Redesigning a nanobody against a Streptomyces DUF732 protein

The starting design is a 116-residue nanobody that sits on a mostly helical patch of its target, a DUF732 domain-containing protein from Streptomyces. Every structure and every shift in binding described here comes from computation, and none has been checked by experiment.

Target: MNHTRTAIVIAAAGLLLAGCSSSTPPKVDGRPATAVNPSTSSPDQASDTARKSAAEDAVYVLQARKGDPGDFTNTDPSIITSQGHDICKMLDAGQTVENVVARTQQDFNDKATGALIGAAPALCPQHQAKIDAWTAALN

Starting nanobody: QLQLVESGGGLVQAGGSMRLSCAASGSVEKYRMGWHRQAPGKQRELVAAILATNIKYDDSVKGRFTISRDNTKNTVYLQMNSLKVEDTAVYYCARRDSLFNPGLYWGQGTQVTVSS

Computed backbone of the complex, before any changes:
């Protein structure tokens, strides 16, 4: 695992502020989760949620690429974000970060795994503390 | 429904080469495709995986095996060089659709036998 590349993820937070996410805040606590009935959202909330998700995806891709440029610079961004969203779904389902790492390592080398997991707070900030704790334990 | 059909297995002498093919009835481009093998009396193990340009090999095959993909033919390949008797196994093509739903879709397998 590459702790230095995980730390670089924080430095890319400035790109998240690149204007798209600073537009009008959502009127309702928008959740892009697929299980929520969209009838509770207005057109403005749906547009804000889609814009926020696109900004989060862009930050994730940049941070994963900074963490492992050799594996991700030439990878289609939609493939990178698909992995990040799956990682967040596993964490949301209550899996430990260690378990998520082990599953990701079945398909990716160690450097790529570290980059994908380390960038995950861009998509699921509620798991920041767990991922930070995992990163610190690697010392 | 997805079908994966392996071909190219057979008997080869140690030190030889062989190429396996996996013809998929659906896309191989945006999914994790992989080769796994199962030797007699052993558990099935990963050999190689590919998603876009990202490749992972088991340490026992690094430098000898190469995974590749032809997206226009929906086909994944395993080039096996410098074969060893311990490479003898049934080789399975597999597709993983999602890290979240970790199920693998398996082919029927092709036998590779390396004789000394």
């Amino acid at each position: 695992m590459n702790h230095t590349r995980t730390a670089i993820v924080i430095a890319a937070a400035g790109l998240l502020l690149a204007g798209c996410s600073s537009s009008t805040p959502p009127k309702v606590d928008g959740r892009p989760a697929t299980a929520v009935n969209p009838s509770t959202s207005s057109p403005d909330q749906a547009s804000d949620t889609a814009r926020k998700s696109a900004a989060e995806d862009a930050v994730y891709v940049l941070q994963a690429r900074k963490g492992d440029p050799g594996d991700f610079t030439n990878t289609d961004p939609s493939i990178i974000t698909s992995q990040g969203h799956d990682i967040c779904k596993m964490l949301d389902a209550g899996q430990t970060v260690e378990n998520v790492v082990a599953r990701t390592q079945q398909d990716f080398n160690d450097k790529a795994t570290g980059a994908l997991i380390g960038a995950a707070p861009a998509l699921c900030p509620q798991h920041q503390a767990k991922i930070d704790a995992w990163t610190a334990a690697l010392n | 429904q997805l079908q994966l059909v392996e071909s190219g297995g057979g008997l080869v002498q140690a030190g030889g080469s062989m190429r396996l093919s996996c013809a998929a009835s659906g896309s191989v481009e945006k999914y994790r495709m992989g080769w796994h093998r199962q030797a007699p009396g052993k558990q099935r193990e990963l050999v190689a995986a590919i998603l876009a340009t990202n490749i992972k090999y088991d340490d026992s095959v690094k430098g000898r095996f190469t995974i590749s993909r032809d997206n226009t033919k929906n086909t994944v390949y395993l080039q096996m060089n410098s074969l060893k008797v311990e490479d003898t196994a049934v080789y399975y093509c597999a597709r993983r659709d999602s890290l979240f739903n970790p199920g693998l879709y398996w082919g029927q397998g092709t036998q590779v036998t390396v004789s000394s």

Residues are numbered sequentially along each chain, not by an antibody scheme. The nanobody's CDR2 loop lies against target D71, T75, I79 and F108. In CDR3, L99 and F100 rest along the target helix running from Q83 to M90, while R96 joins R32 of CDR1 at target D107. Each mutant is built from, and compared with, the best design so far, called the parent sequence.

1. What does I55K do in CDR2, where isoleucine only grazes target N109? Predicted affinity is essentially unchanged, and the parent sequence stays. The lysine's backbone hydrogen-bonds to N109, and binder R32 gains a bond to the backbone of target Q106, but neither brings a clear benefit.

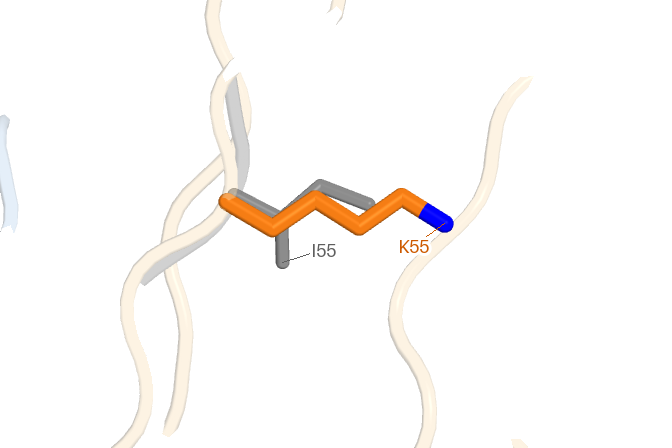
The I55K site, with the old side chain gray and the new one orange; target residues, blue in other close-ups, are too distant to appear. The close-ups each come from a single predicted structure, whose polar contacts are dashed; the text goes by what most predictions agree on, which may be fewer bonds.

2. Binder N54, also in CDR2, rests against target D71 and F108, so how does N54S fare? The mutant is expected to be a stronger binder and becomes the parent sequence. Serine keeps both contacts and hydrogen-bonds to target N109, which binder I55 and K56 now engage too. The shorter side chain probably lets the loop settle closer.

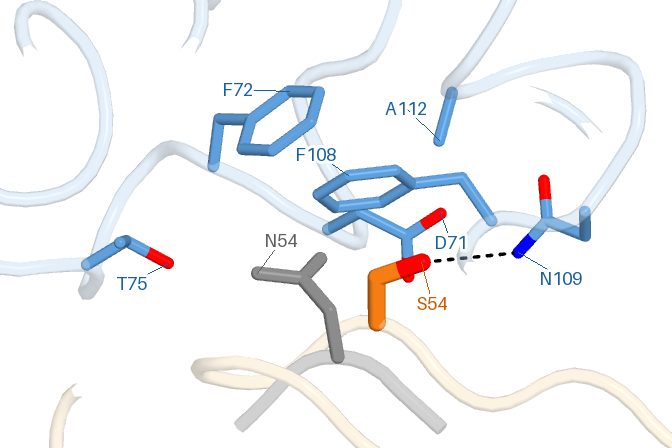
N54S among target D71, F72, T75, F108, N109 and A112.

3. In CDR3, L99 nestles among target Q83, D86, I87, M90, R103, T104 and D107, with its backbone hydrogen-bonded to D86 and R103. What happens with L99P? Predicted affinity decreases sharply, so leucine stays. Proline touches only D86 and M90, and the backbone bonds disappear. Its short ring and lack of an amide hydrogen likely cost both packing and hydrogen bonding.

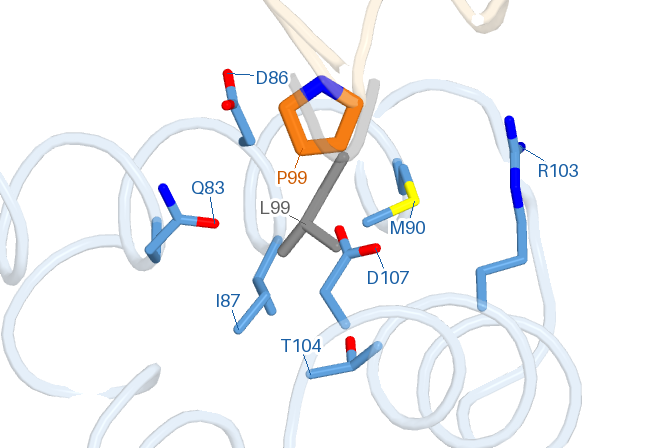
L99P with target Q83, D86, I87, M90, R103, T104 and D107.

4. How about P102D, at a CDR3 proline that leans on target R103? This replacement is computed to be strongly unfavorable and is dropped. Despite its opposite charge, aspartate makes no lasting contact with R103 or any other target residue, and binder L99 loses target Q83, T104 and D107. Proline's rigidity may be what holds that leucine in place.

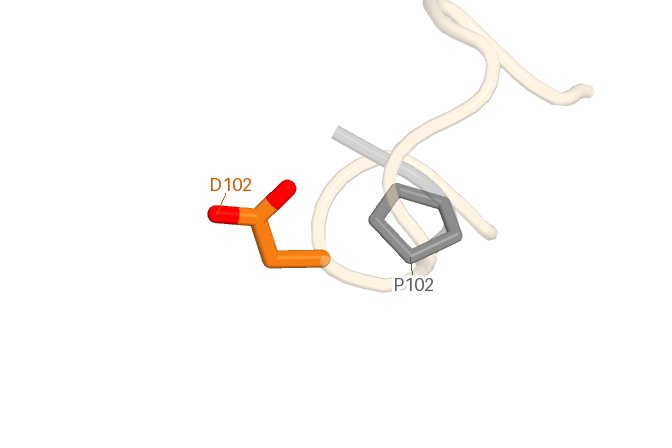
P102D, with the old binder overlaid on the new pose.

5. What follows from K30Y in CDR1, where lysine lies against target I79? The mutant is expected to be a much weaker binder, and lysine is retained. No reliable bound arrangement emerges, so there are no contacts to explain the result.

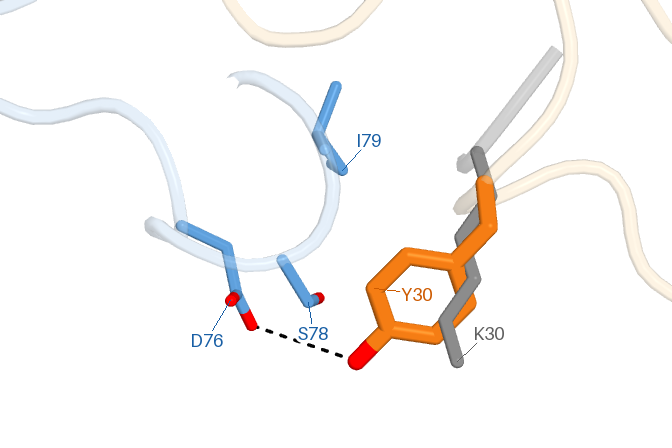
K30Y near target D76, S78 and I79.

6. K56 in CDR2 hydrogen-bonds to the backbone of target Q105 and touches F108 and N109, so what is the effect of K56Q? Predicted affinity decreases steeply, and the parent sequence stands. The mutant cannot be placed on the target with confidence. One possibility is that the shorter, neutral glutamine cannot reproduce lysine's bond.

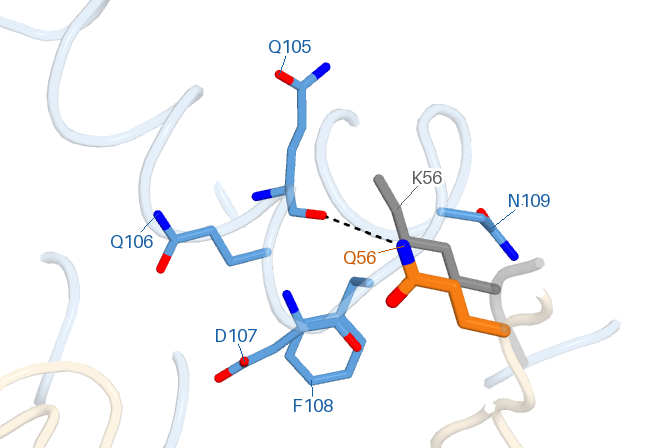
K56Q beside target residues Q105 through N109.

7. How does P102L play out at the proline next to target R103? It is computed to be highly unfavorable, so proline remains. Leucine scarcely reaches R103, and binder L99 again loses target T104 and D107. Similar damage from a charged and a hydrophobic replacement suggests that loop shape is what matters here.

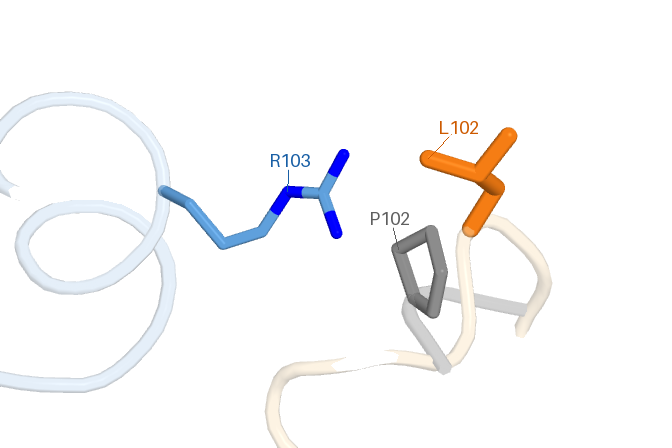
P102L and target R103.

8. R32 in CDR1 forms a salt bridge with target D107. What does R32K change? The mutant is expected to be a far weaker binder and is set aside. Lysine still touches D107 but forms no bridge, and binder L99 stops packing against target R103. Keeping the positive charge is evidently not enough, though the contacts do not settle why.

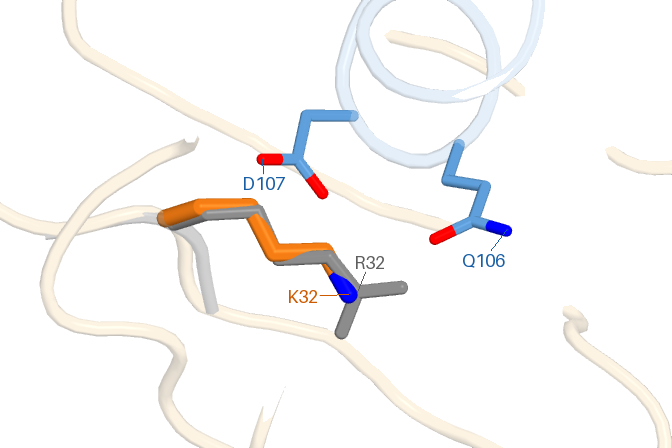
R32K with target Q106 and D107.

9. What comes of F100I in CDR3, where the aromatic ring covers target D86, K89 and M90? Predicted affinity increases, and the replacement joins N54S in the parent sequence. Isoleucine touches only D86, while target R103 loses contact with binder P102 and lies near the like-charged binder R96. These contacts do not explain the gain, although a compact, branched side chain may suit the loop better.

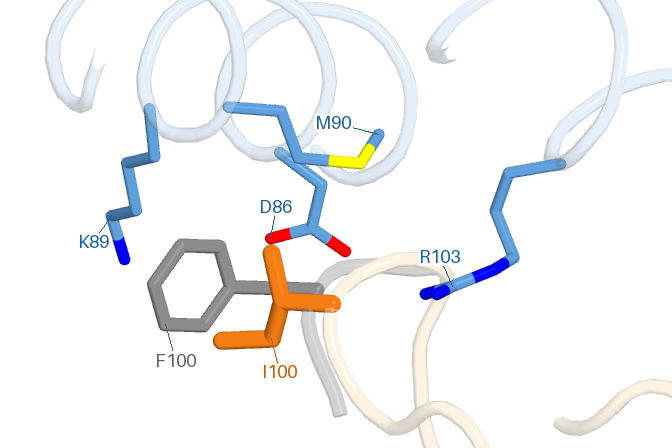
F100I alongside target D86, K89, M90 and R103.

10. Next door, N101 just brushes target R103, so what does N101D do? Predicted affinity holds about level, and asparagine stays. The new residue hydrogen-bonds to R103 through its backbone, but no salt bridge appears, so the added charge seems to go unused.

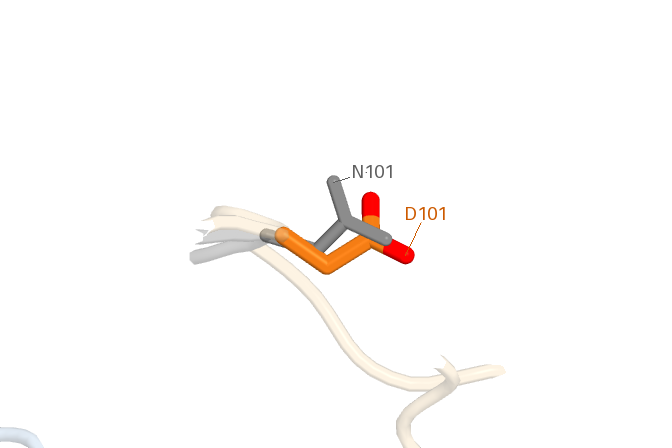
The N101D site on the binder.

11. T53 in CDR2 hydrogen-bonds to target T75 and the backbone of D71. How does T53Y compare? It is computed to be roughly neutral and is not carried forward. Tyrosine gives up those bonds and lies against target D71, N74 and T75, plausibly an even trade of polar contacts for packing.

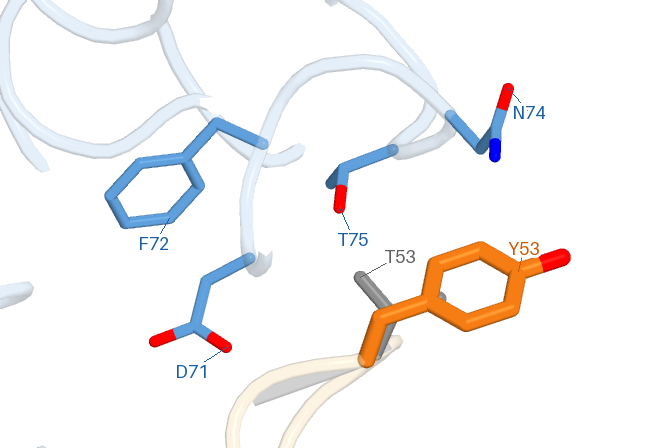
T53Y with target D71, F72, N74 and T75.

12. R96 in CDR3 forms a salt bridge with target D107 and hydrogen-bonds to Q106, while sitting near the target's positive R103. What does the charge reversal R96E bring? Predicted affinity decreases greatly, so arginine is kept. Glutamate puts negative charge beside D107, the nanobody shifts, and binder R32 loses its own bridge to that residue. Repulsion from D107 probably outweighs any relief near R103.

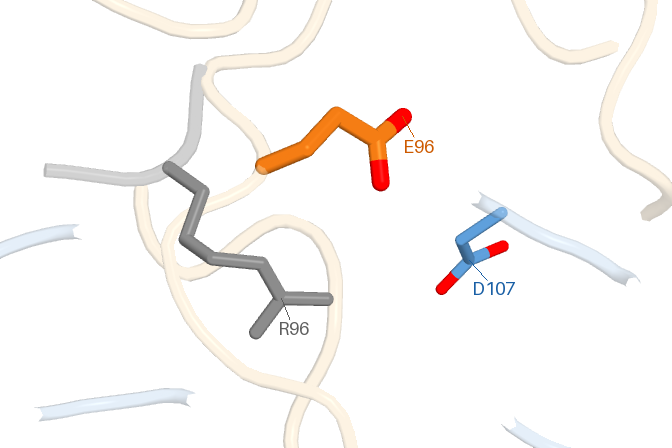
R96E and target D107, with the old binder overlaid on the new pose.

13. What about N101W, at the CDR3 asparagine that skims target R103? This mutant is expected to be a weaker binder and is discarded. Tryptophan makes the same backbone bond to R103 as aspartate does, but binder L99 no longer packs against that arginine. The bulky ring may disturb the loop in a way aspartate does not.

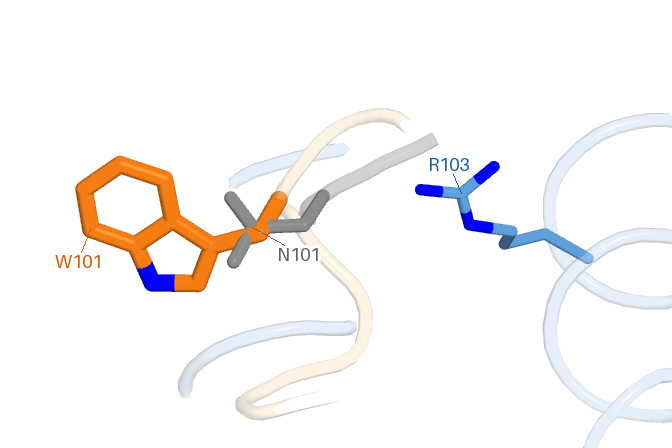
N101W next to target R103.

14. A52 in CDR2 is tucked against target T75 and I79, so where does A52F lead? The replacement is computed to be very unfavorable, and alanine stays. Phenylalanine keeps both neighbors and adds target D76, yet binder L99 loses its packing against target R103. The ring may be too large to fit without straining the rest of the interface.

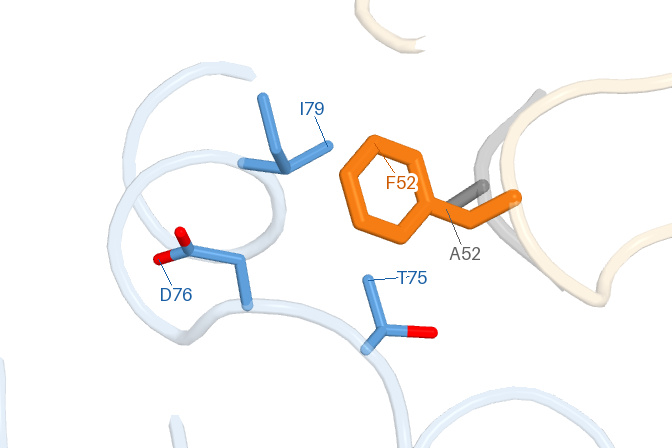
A52F with target T75, D76 and I79.

15. How does T53G turn out, removing the threonine side chain at a position bonded to target T75 and D71? Predicted affinity increases, making this the new parent sequence. Glycine bonds to D71 backbone to backbone, binder A52 exchanges target I79 for F72, and binder S54 gains a bond to the backbone of target N109. Since tyrosine is tolerated here, the benefit probably reflects glycine's backbone freedom more than relief of crowding.

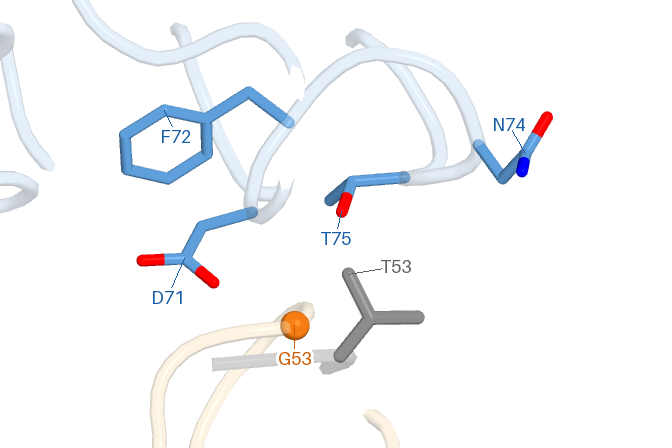
T53G among target D71, F72, N74 and T75.

16. With I55 in CDR2 now hydrogen-bonded through its backbone to target N109, what does I55T do? The mutant is expected to bind about as well, and isoleucine remains. Threonine makes the same bond. Together with the lysine result, this suggests that the side chain matters little here.

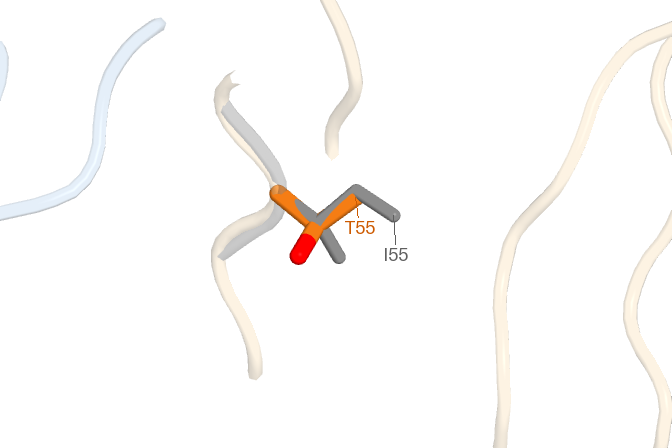
The I55T site on the binder.

17. R32 in CDR1 now bonds to the backbone of target Q106 as well as bridging to D107. What is the result of R32S? Predicted affinity is about the same, and the parent sequence is unchanged. Serine touches and hydrogen-bonds to D107, while binder L99 loses contact with it. A direct polar bond to D107, which arginine and serine make but lysine does not, may count for more than charge.

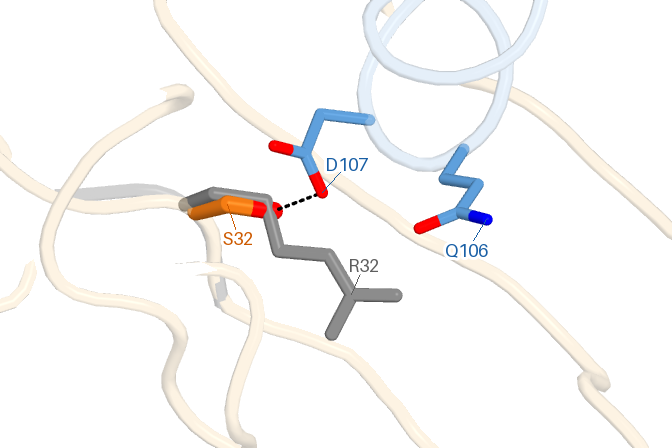
R32S with target Q106 and D107.

The best design overall carries N54S, F100I and T53G. It is expected to be a much stronger binder than the starting nanobody, and its interface is modelled with confidence.

Final nanobody: QLQLVESGGGLVQAGGSMRLSCAASGSVEKYRMGWHRQAPGKQRELVAAILAGSIKYDDSVKGRFTISRDNTKNTVYLQMNSLKVEDTAVYYCARRDSLINPGLYWGQGTQVTVSS

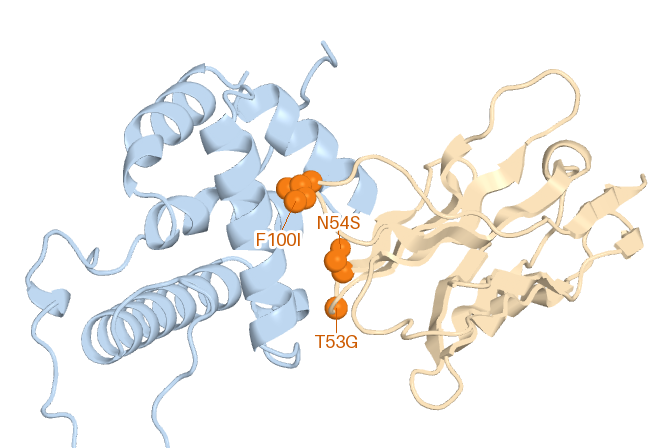
The final complex, with the target pale blue, the binder pale orange and the side chains that differ from the start as orange spheres.

What does this target want from a binder? In CDR3, the predictions favor a leucine at 99, nestled against the target's helices with its backbone bonded to D86 and R103. They also favor isoleucine over phenylalanine at 100, and a proline at 102 that probably shapes the loop. Target D107 is best served by arginine at binder position 96 and a direct bonding partner, arginine or serine, at 32.

In CDR2, the predictions favor small residues: alanine at 52, glycine at 53 and serine at 54, which together fit against target D71, F72, T75, F108 and N109. Binder K56, reaching the backbone of target Q105, is worth keeping, as is K30 in CDR1, while position 55 accepts varied side chains.

The replacements to avoid, on these predictions, are large aromatics at binder positions 30, 52 and 101, negative charge at 96, proline at 99, lysine at 32, glutamine at 56 and loss of the proline at 102.